# Fitting an antibody to the Pam3 baseplate plug protein gp18

The covered surface runs from the target's N-terminus, across exposed strands and an acidic loop, to a helix near its C-terminus. The target is a cyanophage Pam3 baseplate plug gp18 domain-containing protein, and the binder is an antibody Fv. All structures and outcomes here are computed from modelled interfaces, not measured.

Target sequence: MQLVQISAVPSQQFSIPLGGNNYDIKLYSIDGAMAYDLDINSQRLDNNGVWLISGFKMFNDVPLLVYRSQEVNGNLLLQISEDEIPDYTRFGLSQFLYYLTASEAEAYRTVTDL

Starting binder: VH: QVQLTESGPGLVAPSQSLSITCTVSGFSLTSRKVHWVRQPPGKGLEWLVVIYRKGGGVYNSALKSRLSISKDNSKSQVFLKMNSLQTDDTAMYYCARSLTMDYWGQGTTLTVSS VL: DIELTQSPATLSVTPGDSVSLSCRASQSLYYNLHWYQQKSHESPRLLIKYLRARESGIPSRFSGSGSGTDFTLSINSVETEDFGMYFCQQGYSFSSTFGGGTKLEIK

This is the structural model for those sequences.
């Protein structure tokens, strides 16, 4: 797994190369919950500006690309203690974002049955 | 109050199979993963296996041909089975919850002797 | 598999001394290194999770540091209750590994 540096702030947006692909990531707080938008290799340019994932809620142990067909490029997972929920004030302290290769993402789904 | 309690046969002959149970309270097995860890007399800790919240197991690679883990969420029980016991499987067997093993049982002693 | 090497195997000190216990990983763990204490005839107890976060109820004389592959548990001014075994544990992969342990004993 590869660590993706994230800040302890209510809203952030960045682009990062991961596994030979470019990931555009938005993380933001809505009503005390963490949400995200995600796009890969600017796919939105071929989809009328619509991001691959938009406005999804973050959950414990749930990779950000929720469908297996999306995992061909790998996945992103917020590693978090089971007694916490996604919380930007904990980013970098007890909550860490990781990139999983496609094979790591498949292994993760095998053990979690997601 | 979070509590884990191990129970097992105490004494088993070589070549037989071990079956030990971890009974948990104060949390749900649908919300937390559970580990088995053993400690031979006078030696260090050896991680054996984890069962994920949805029932997938990940095993110590040196032992995985002999280990099996399962659980019953409604009974709050996790079951460890180990086949082909040898005298060097003599140890204290602990269950512990969560990724960071924040709660441990008191352990149950297994002696493998003819 | 990820190997964890703890050193020294035994550390003899007088109460009031400050000490450092080493854990070295065979690959980068980032923050996925945790420390446990085990006193004689007791179950292990989590001290520090995610490299540097003290578990609730753990005295401030315990601290964790390090990066990548080299990690340290520091105990500032050892107390008589601190003698026992100390283990590092990695939770980086889907499996886990413990180090061999360091025995902290009275001199």
């Amino acid at each position: 797994m590869q660590l993706v540096q994230i800040s302890a702030v209510p809203s952030q947006q960045f682009s990062i190369p991961l596994g030979g692909n470019n990931y555009d990531i938005k993380l933001y707080s809505i009503d005390g919950a963490m949400a995200y938008d995600l796009d890969i290799n600017s796919q939105r340019l071929d989809n009328n500006g619509v991001w691959l994932i938009s406005g999804f809620k973050m959950f414990n142990d749930v990779p950000l690309l929720v469908y297996r067909s999306q995992e061909v490029n790998g996945n992103l997972l917020l590693q978090i203690s089971e007694d916490e929920i996604p919380d930007y004030t904990r980013f970098g302290l007890s909550q860490f974002l990781y990139y999983l290769t496609a094979s790591e993402a498949e292994a993760y789904r095998t053990v979690t049955d997601l | 109050q979070v509590q884990l309690t191990e129970s097992g046969p105490g004494l088993v002959a070589p070549s037989q199979s071990l079956s030990i149970t971890c009974t948990v309270s104060g949390f749900s097995l649908t919300s937390r993963k559970v580990h088995w860890v053993r400690q031979p007399p006078g030696k260090g800790l050896e991680w054996l296996v984890v069962i994920y919240r949805k029932g997938g197991g990940v095993y110590n690679s040196a032992l995985k041909s002999r280990l099996s883990i399962s659980k019953d969420n409604s009974k709050s029980q996790v079951f460890l089975k180990m086949n082909s016991l040898q005298t060097d499987d003599t140890a204290m067997y602990y269950c512990a919850r969560s990724l960071t093993m924040d709660y441990w049982g008191q352990g149950t002693t297994l002696t493998v002797s003819s | 598999d990820i190997e964890l090497t703890q050193s020294p195997a035994t550390l003899s000190v007088t109460p009031g001394d400050s000490v450092s216990l080493s854990c070295r990983a065979s690959q980068s763990l980032y923050y996925n290194l945790h420390w446990y204490q085990q006193k004689s005839h007791e179950s292990p107890r989590l001290l520090i999770k995610y490299l540097r976060a003290r578990e609730s109820g753990i005295p401030s004389r315990f601290s964790g540091s390090g990066s990548g592959t080299d990690f340290t548990l520091s105990i500032n001014s050892v107390e008589t209750e601190d003698f026992g075994m100390y283990f590092c544990q990695q939770g980086y992969s889907f499996s886990s590994t413990f180090g061999g342990g360091t025995k902290l004993e009275i001199k």

HC and LC mark the binder's heavy and light chains, and residues without either label belong to the target. Numbering is sequential along each chain. Each step changes the running best, initially the starting binder.

## Step 1

Is the LC Ser93Phe variant a stronger binder than the running best?

Prediction: Yes, much stronger. It becomes the running best.

The serine, in CDR-L3, has no lasting contact. Phenylalanine reaches Met1, Leu77, Leu78, Gln79, Tyr98, Leu100 and Tyr108, a largely nonpolar patch between strands and helix. Burying a ring there probably explains the gain. HC Lys33 also gains a salt bridge to Glu82, while LC Tyr92 loses its hydrogen bond to the Met1 backbone.

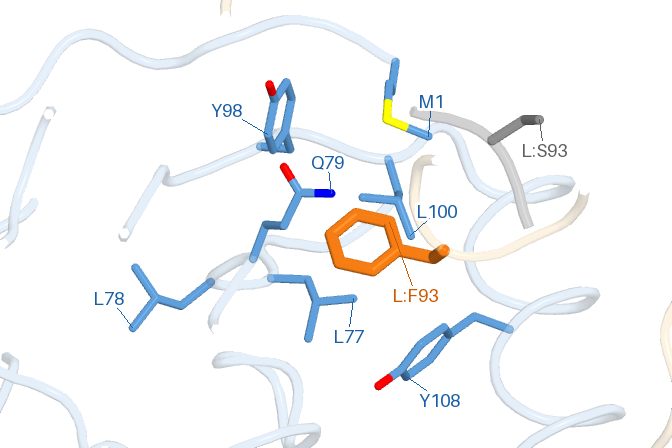
LC Ser93Phe near Met1, Tyr98, Leu100 and Tyr108, with the old binder overlaid on the new pose (old side chain gray, new orange, target blue). Here and below, any dashes link polar atoms that lie close in one sampled model; the discussion ignores those that don't recur across predictions.

## Step 2

What does HC Lys54Ser do to the strength of the complex?

Prediction: Nothing notable. The running best stays.

This CDR-H2 lysine only grazes Thr112. Serine hydrogen-bonds to the Val111 backbone and touches Thr112 and Leu114. Such peripheral bonds may merely replace bonds to water.

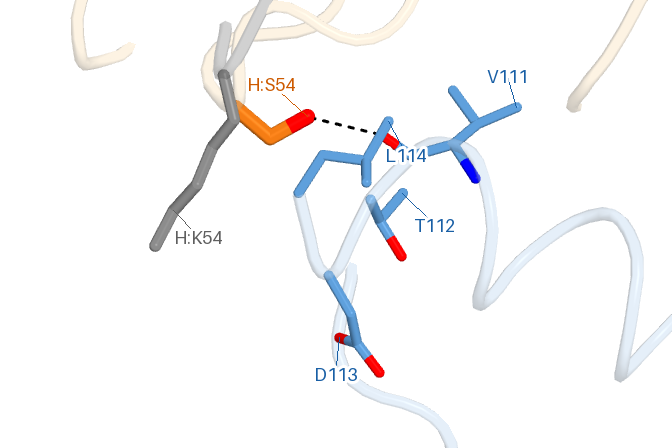
HC Lys54Ser beside Val111, Thr112 and Leu114.

## Step 3

Would a colleague find LC Asn32Trp a better binder than the running best?

Prediction: No, a far poorer one. It is dropped.

The CDR-L1 asparagine lightly touches Gln79 and Tyr98. With tryptophan, the complex cannot be modelled reliably, so its contacts are unknown. The large ring may simply not fit.

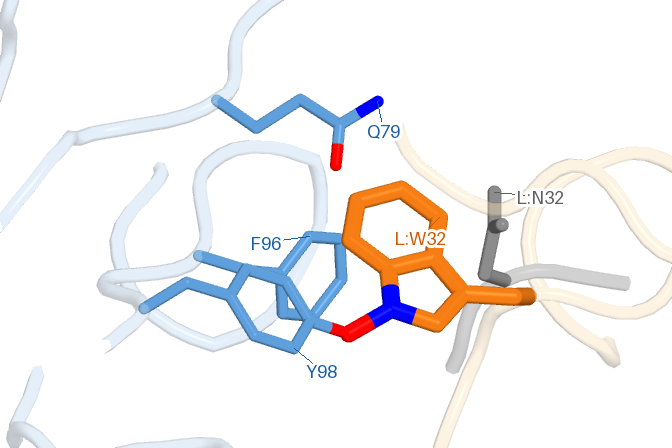
LC Asn32Trp with Gln79, Phe96 and Tyr98.

## Step 4

Does HC Gly56Ser + LC Tyr30Thr + LC Tyr31Lys hurt binding?

Prediction: Yes, severely. The running best stays.

In CDR-L1, LC Thr30 hydrogen-bonds to Tyr98 but gives up Gln2, while LC Lys31 keeps Phe96 but loses Leu3. HC Ser56 rests against Val111, which glycine hardly reached. LC Arg52 loses its bond to the Gly92 backbone. Removing both rings from a nonpolar surface is a plausible cause, though no change is isolated.

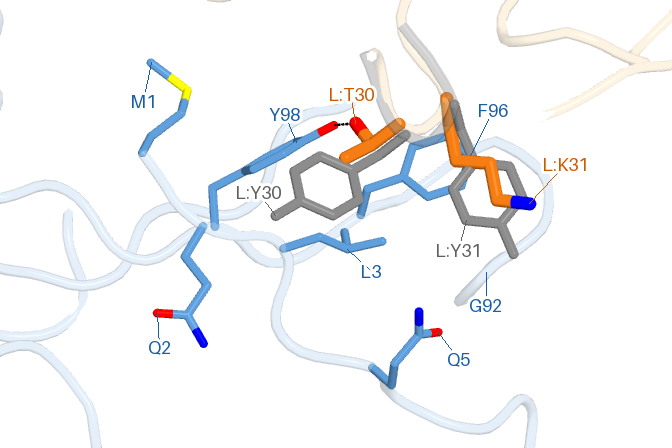
LC Tyr30Thr + LC Tyr31Lys near Gln2, Leu3, Phe96 and Tyr98.

## Step 5

Is HC Ser31Lys affinity-enhancing, affinity-reducing or affinity-neutral?

Prediction: Affinity-neutral. It is not kept.

Both side chains at this CDR-H1 position only skim Glu82. Lysine forms no salt bridge, so a positive charge merely near the acidic loop seems insufficient.

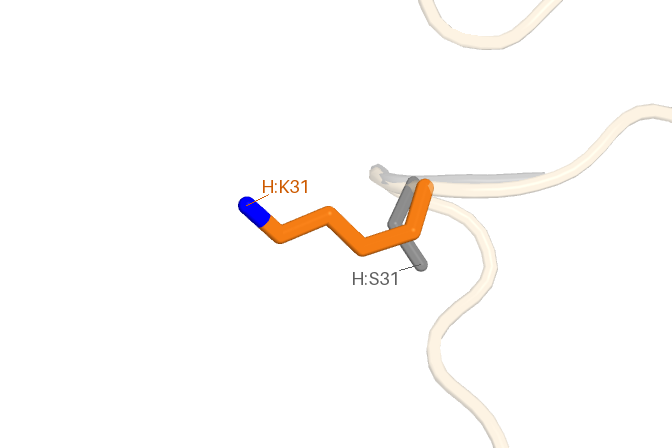
HC Ser31Lys, with no target residue close enough to draw.

## Step 6

If HC Arg32Tyr were the only difference from the running best, would binding remain the same?

Prediction: No, it would increase. The change is carried forward.

The CDR-H1 arginine lies against Glu82 and Asp83 without forming a salt bridge. Tyrosine covers the same residues, and hydrogen bonds appear from HC Ser98 to Glu82 and from LC Tyr50 to Ser81. The stiffer ring may seat the loop better.

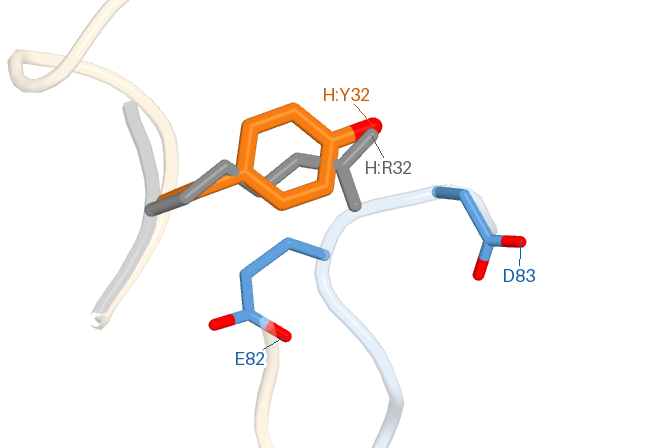
HC Arg32Tyr beside Glu82 and Asp83.

## Step 7

Does HC Tyr32Lys + LC Tyr50Asn + LC Arg52Ser bind more strongly than the running best?

Prediction: No, far more weakly. The set is dropped.

HC Lys32 loses Glu82 and scarcely reaches Asp83. In CDR-L2, LC Asn50 retains Ser81 and Phe96 but loses Gln79 and Ser94, while LC Ser52 gives up the bond to the Gly92 backbone. HC Lys33 and HC Ser98 also release Glu82. These losses probably add up, but their shares are unknown.

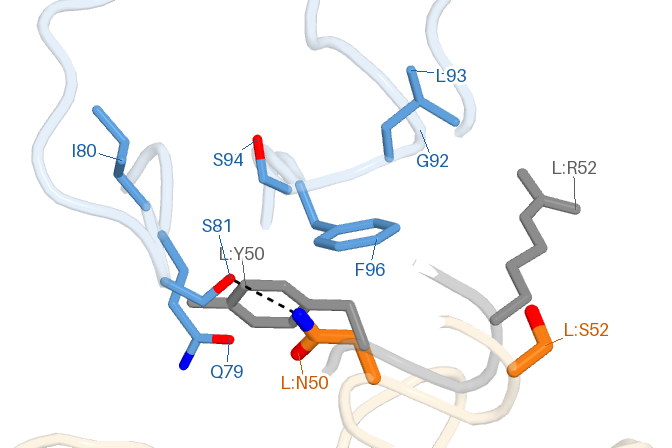
LC Tyr50Asn + LC Arg52Ser near Ser81, Gly92, Ser94 and Phe96.

## Step 8

How does LC Phe93His affect the strength of the complex?

Prediction: It weakens it. Phenylalanine stays.

Histidine leaves the patch around Met1, Tyr98, Leu100 and Tyr108 and hydrogen-bonds to Glu104 on the helix instead. That polar contact apparently cannot repay the lost hydrophobic burial.

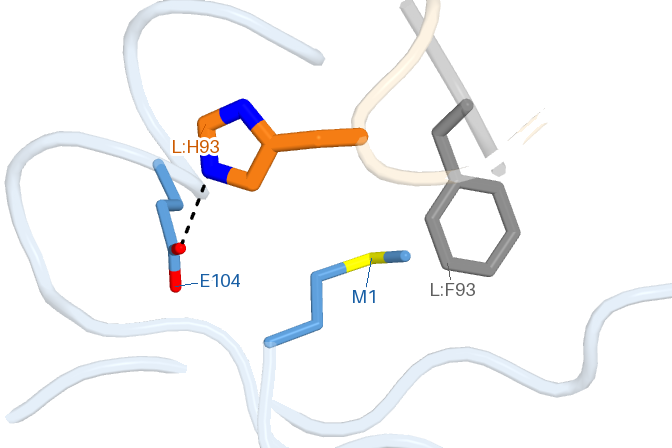
LC Phe93His with Met1 and Glu104, the old binder overlaid on the new pose.

## Step 9

Suppose a supervisor asks: is LC Leu29Val + LC Tyr50Phe + LC Phe94Met a better binder than the running best?

Prediction: Yes, it is better. All three changes are carried forward.

LC Val29, like leucine, only brushes Tyr98. LC Phe50 keeps Ser94 and Phe96 but loses Gln79 and the hydrogen bond to Ser81. In CDR-L3, LC Met94 keeps Ala107 and Tyr108 and trades Met1 for Val111, so its flexible chain may follow the helix better. LC Asn32 gains a bond to Tyr98 and LC Tyr92 one to the Met1 backbone, while HC Ser98 loses its bond to Glu82. No single change can be credited.

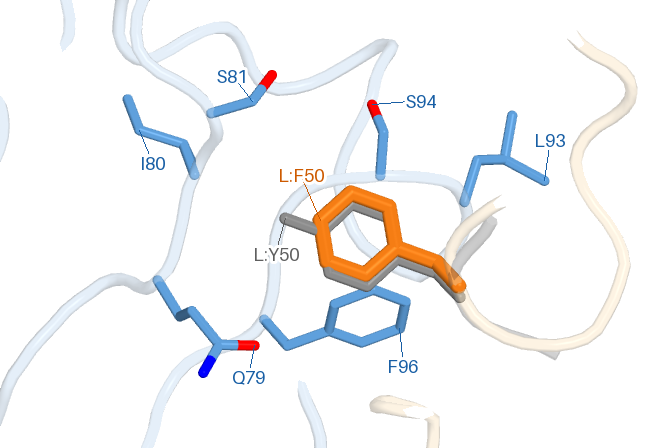
LC Tyr50Phe near Gln79, Ser81, Ser94 and Phe96.

## Step 10

Does HC Gly56Val + LC Tyr30Met + LC Phe93Arg hurt binding?

Prediction: Yes, greatly. The running best stays.

Beforehand, HC Gly56 grazes Val111 and Leu114, LC Tyr30 covers Gln2, Leu3 and Tyr98, and LC Phe93 meets Met1, Leu100, Glu104 and Tyr108. The variant yields no trustworthy arrangement. A charge in the mostly nonpolar patch is a reasonable suspect given step 8, but the other changes may contribute.

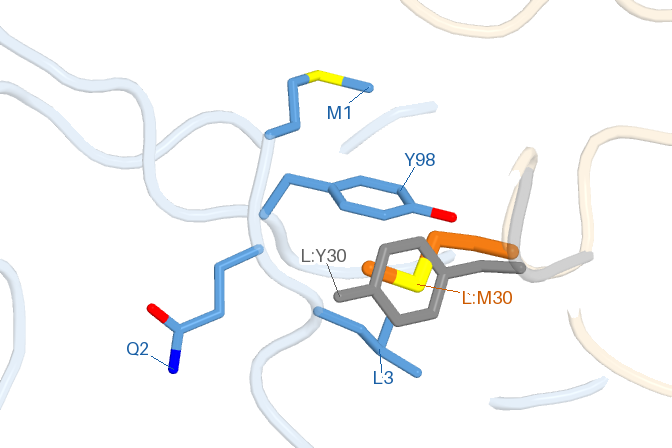
LC Tyr30Met near Gln2, Leu3 and Tyr98, with the variant overlaid on the earlier pose.

## Step 11

Does LC Asn32Glu count as affinity-enhancing, affinity-reducing or affinity-neutral?

Prediction: Affinity-neutral. Asparagine stays.

Glutamate preserves the hydrogen bonds to Gln79 and Tyr98 and fits more closely against both. Together with step 3, this suggests a site that accepts modest polar side chains, even a charged one, but not great bulk.

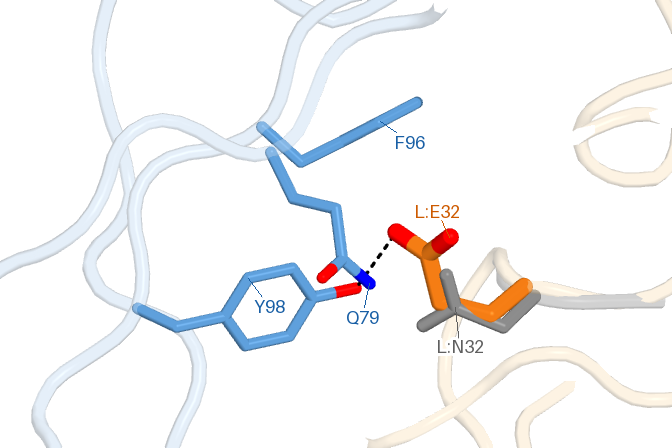
LC Asn32Glu with Gln79, Phe96 and Tyr98.

## Step 12

If HC Tyr32Arg + HC Gly55Ala + LC Tyr31Ser were the only differences from the running best, would binding remain the same?

Prediction: No, it would decrease. The set is dropped.

HC Arg32 adds Asp83 to the Glu82 contact but reverses step 6. LC Ser31 keeps Phe96 and loses Leu3, as lysine did in step 4. HC Ala55, like glycine, hardly meets Leu114. Either lost tyrosine could account for the decline.

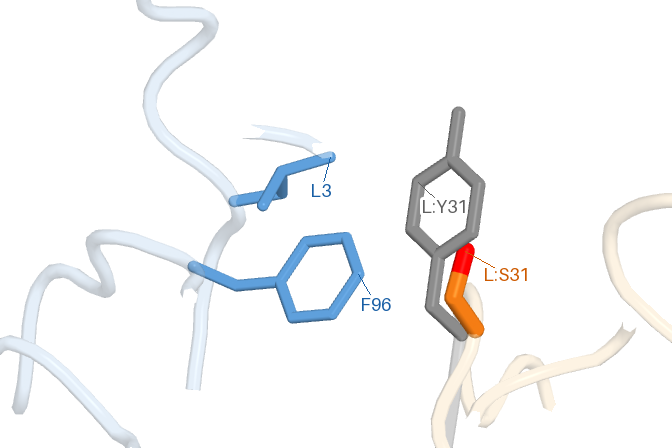
LC Tyr31Ser beside Leu3 and Phe96.

## Step 13

Is the LC Gly91Asn variant a stronger binder than the running best?

Prediction: No, equivalent. It is not kept.

Either residue at this CDR-L3 position makes only slight contact with Gln79. HC Ser98 regains its bond to Glu82 while LC Tyr92 loses a backbone bond to Gln79, and these effects may cancel.

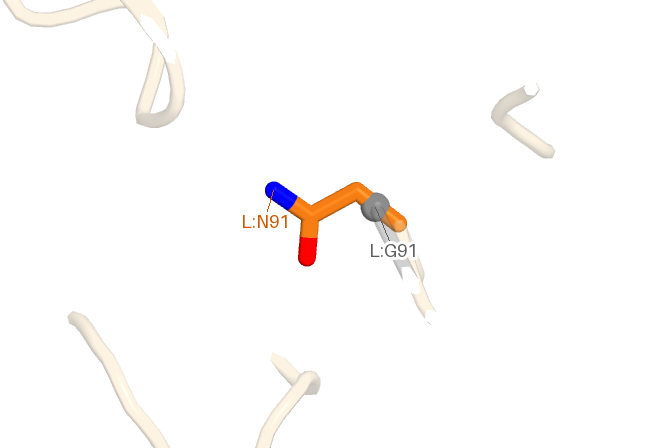
LC Gly91Asn, with no target residue close enough to draw.

## Step 14

What does HC Tyr32Glu do to the strength of the complex?

Prediction: It weakens it. Tyrosine stays.

Glutamate still touches Glu82 but now sets like charges together. HC Lys33 loses both its salt bridge and its backbone hydrogen bond to Glu82. Repulsion probably disturbs the loop, and a new bond from LC Lys49 to Ser81 does not appear to compensate.

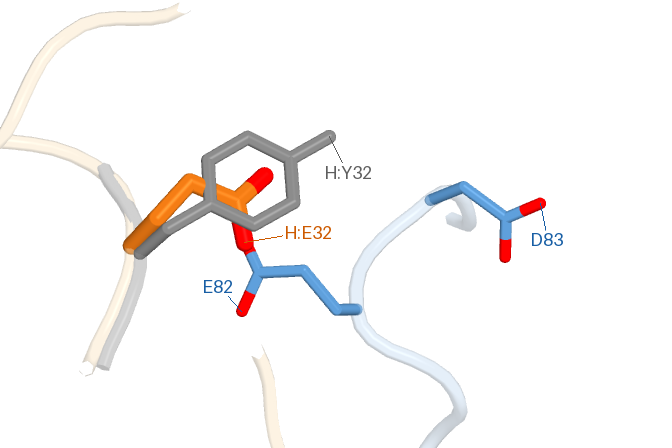
HC Tyr32Glu beside Glu82 and Asp83.

## Step 15

If a colleague asked, would you call LC Tyr30Phe a better binder than the running best?

Prediction: No, they are on par. The running best stays.

Phenylalanine keeps Leu3 and Tyr98 and loses Gln2. The ring's contacts apparently suffice without the hydroxyl.

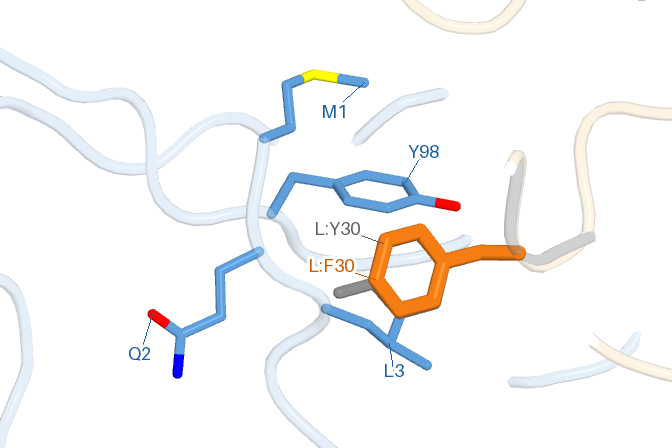
LC Tyr30Phe near Gln2, Leu3 and Tyr98.

## The overall best

The design from step 9 is predicted to bind far better than the start, with a confidently modelled interface. It carries HC Arg32Tyr + LC Leu29Val + LC Tyr50Phe + LC Ser93Phe + LC Phe94Met.

Final binder: VH: QVQLTESGPGLVAPSQSLSITCTVSGFSLTSYKVHWVRQPPGKGLEWLVVIYRKGGGVYNSALKSRLSISKDNSKSQVFLKMNSLQTDDTAMYYCARSLTMDYWGQGTTLTVSS VL: DIELTQSPATLSVTPGDSVSLSCRASQSVYYNLHWYQQKSHESPRLLIKFLRARESGIPSRFSGSGSGTDFTLSINSVETEDFGMYFCQQGYFMSSTFGGGTKLEIK

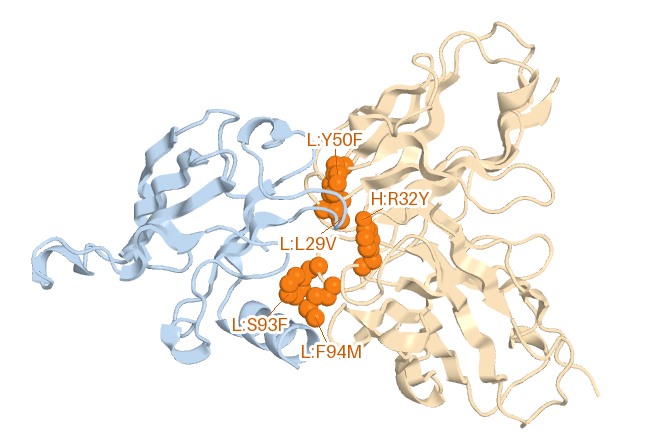
The final complex, with the target pale blue, the binder pale orange and the changed side chains as orange spheres.

## What this target wants

The predictions most clearly favor a hydrophobic ring at LC 93, against Met1, Leu100 and Tyr108. Serine and histidine both fare worse there.

At the acidic loop, they favor tyrosine at HC 32 over arginine or glutamate. Beside it, HC Lys33 and the HC Leu99 backbone hold Glu82, while HC Arg53 pairs with Asp61 nearby.

Across Leu3, Phe96 and Tyr98, they favor aromatic side chains at LC 30, 31 and 50, although these rings were only removed in combined changes. LC 32 suits a modest polar partner for Gln79 and Tyr98. The best design also keeps LC Arg52 bonded to the Gly92 backbone and lays nonpolar LC Met94 along the helix.

The predictions argue against bulk at LC 32, negative charge at HC 32, and trading buried rings for polar side chains. The changes tried at HC 31, HC 54 and LC 91 bring no expected gain.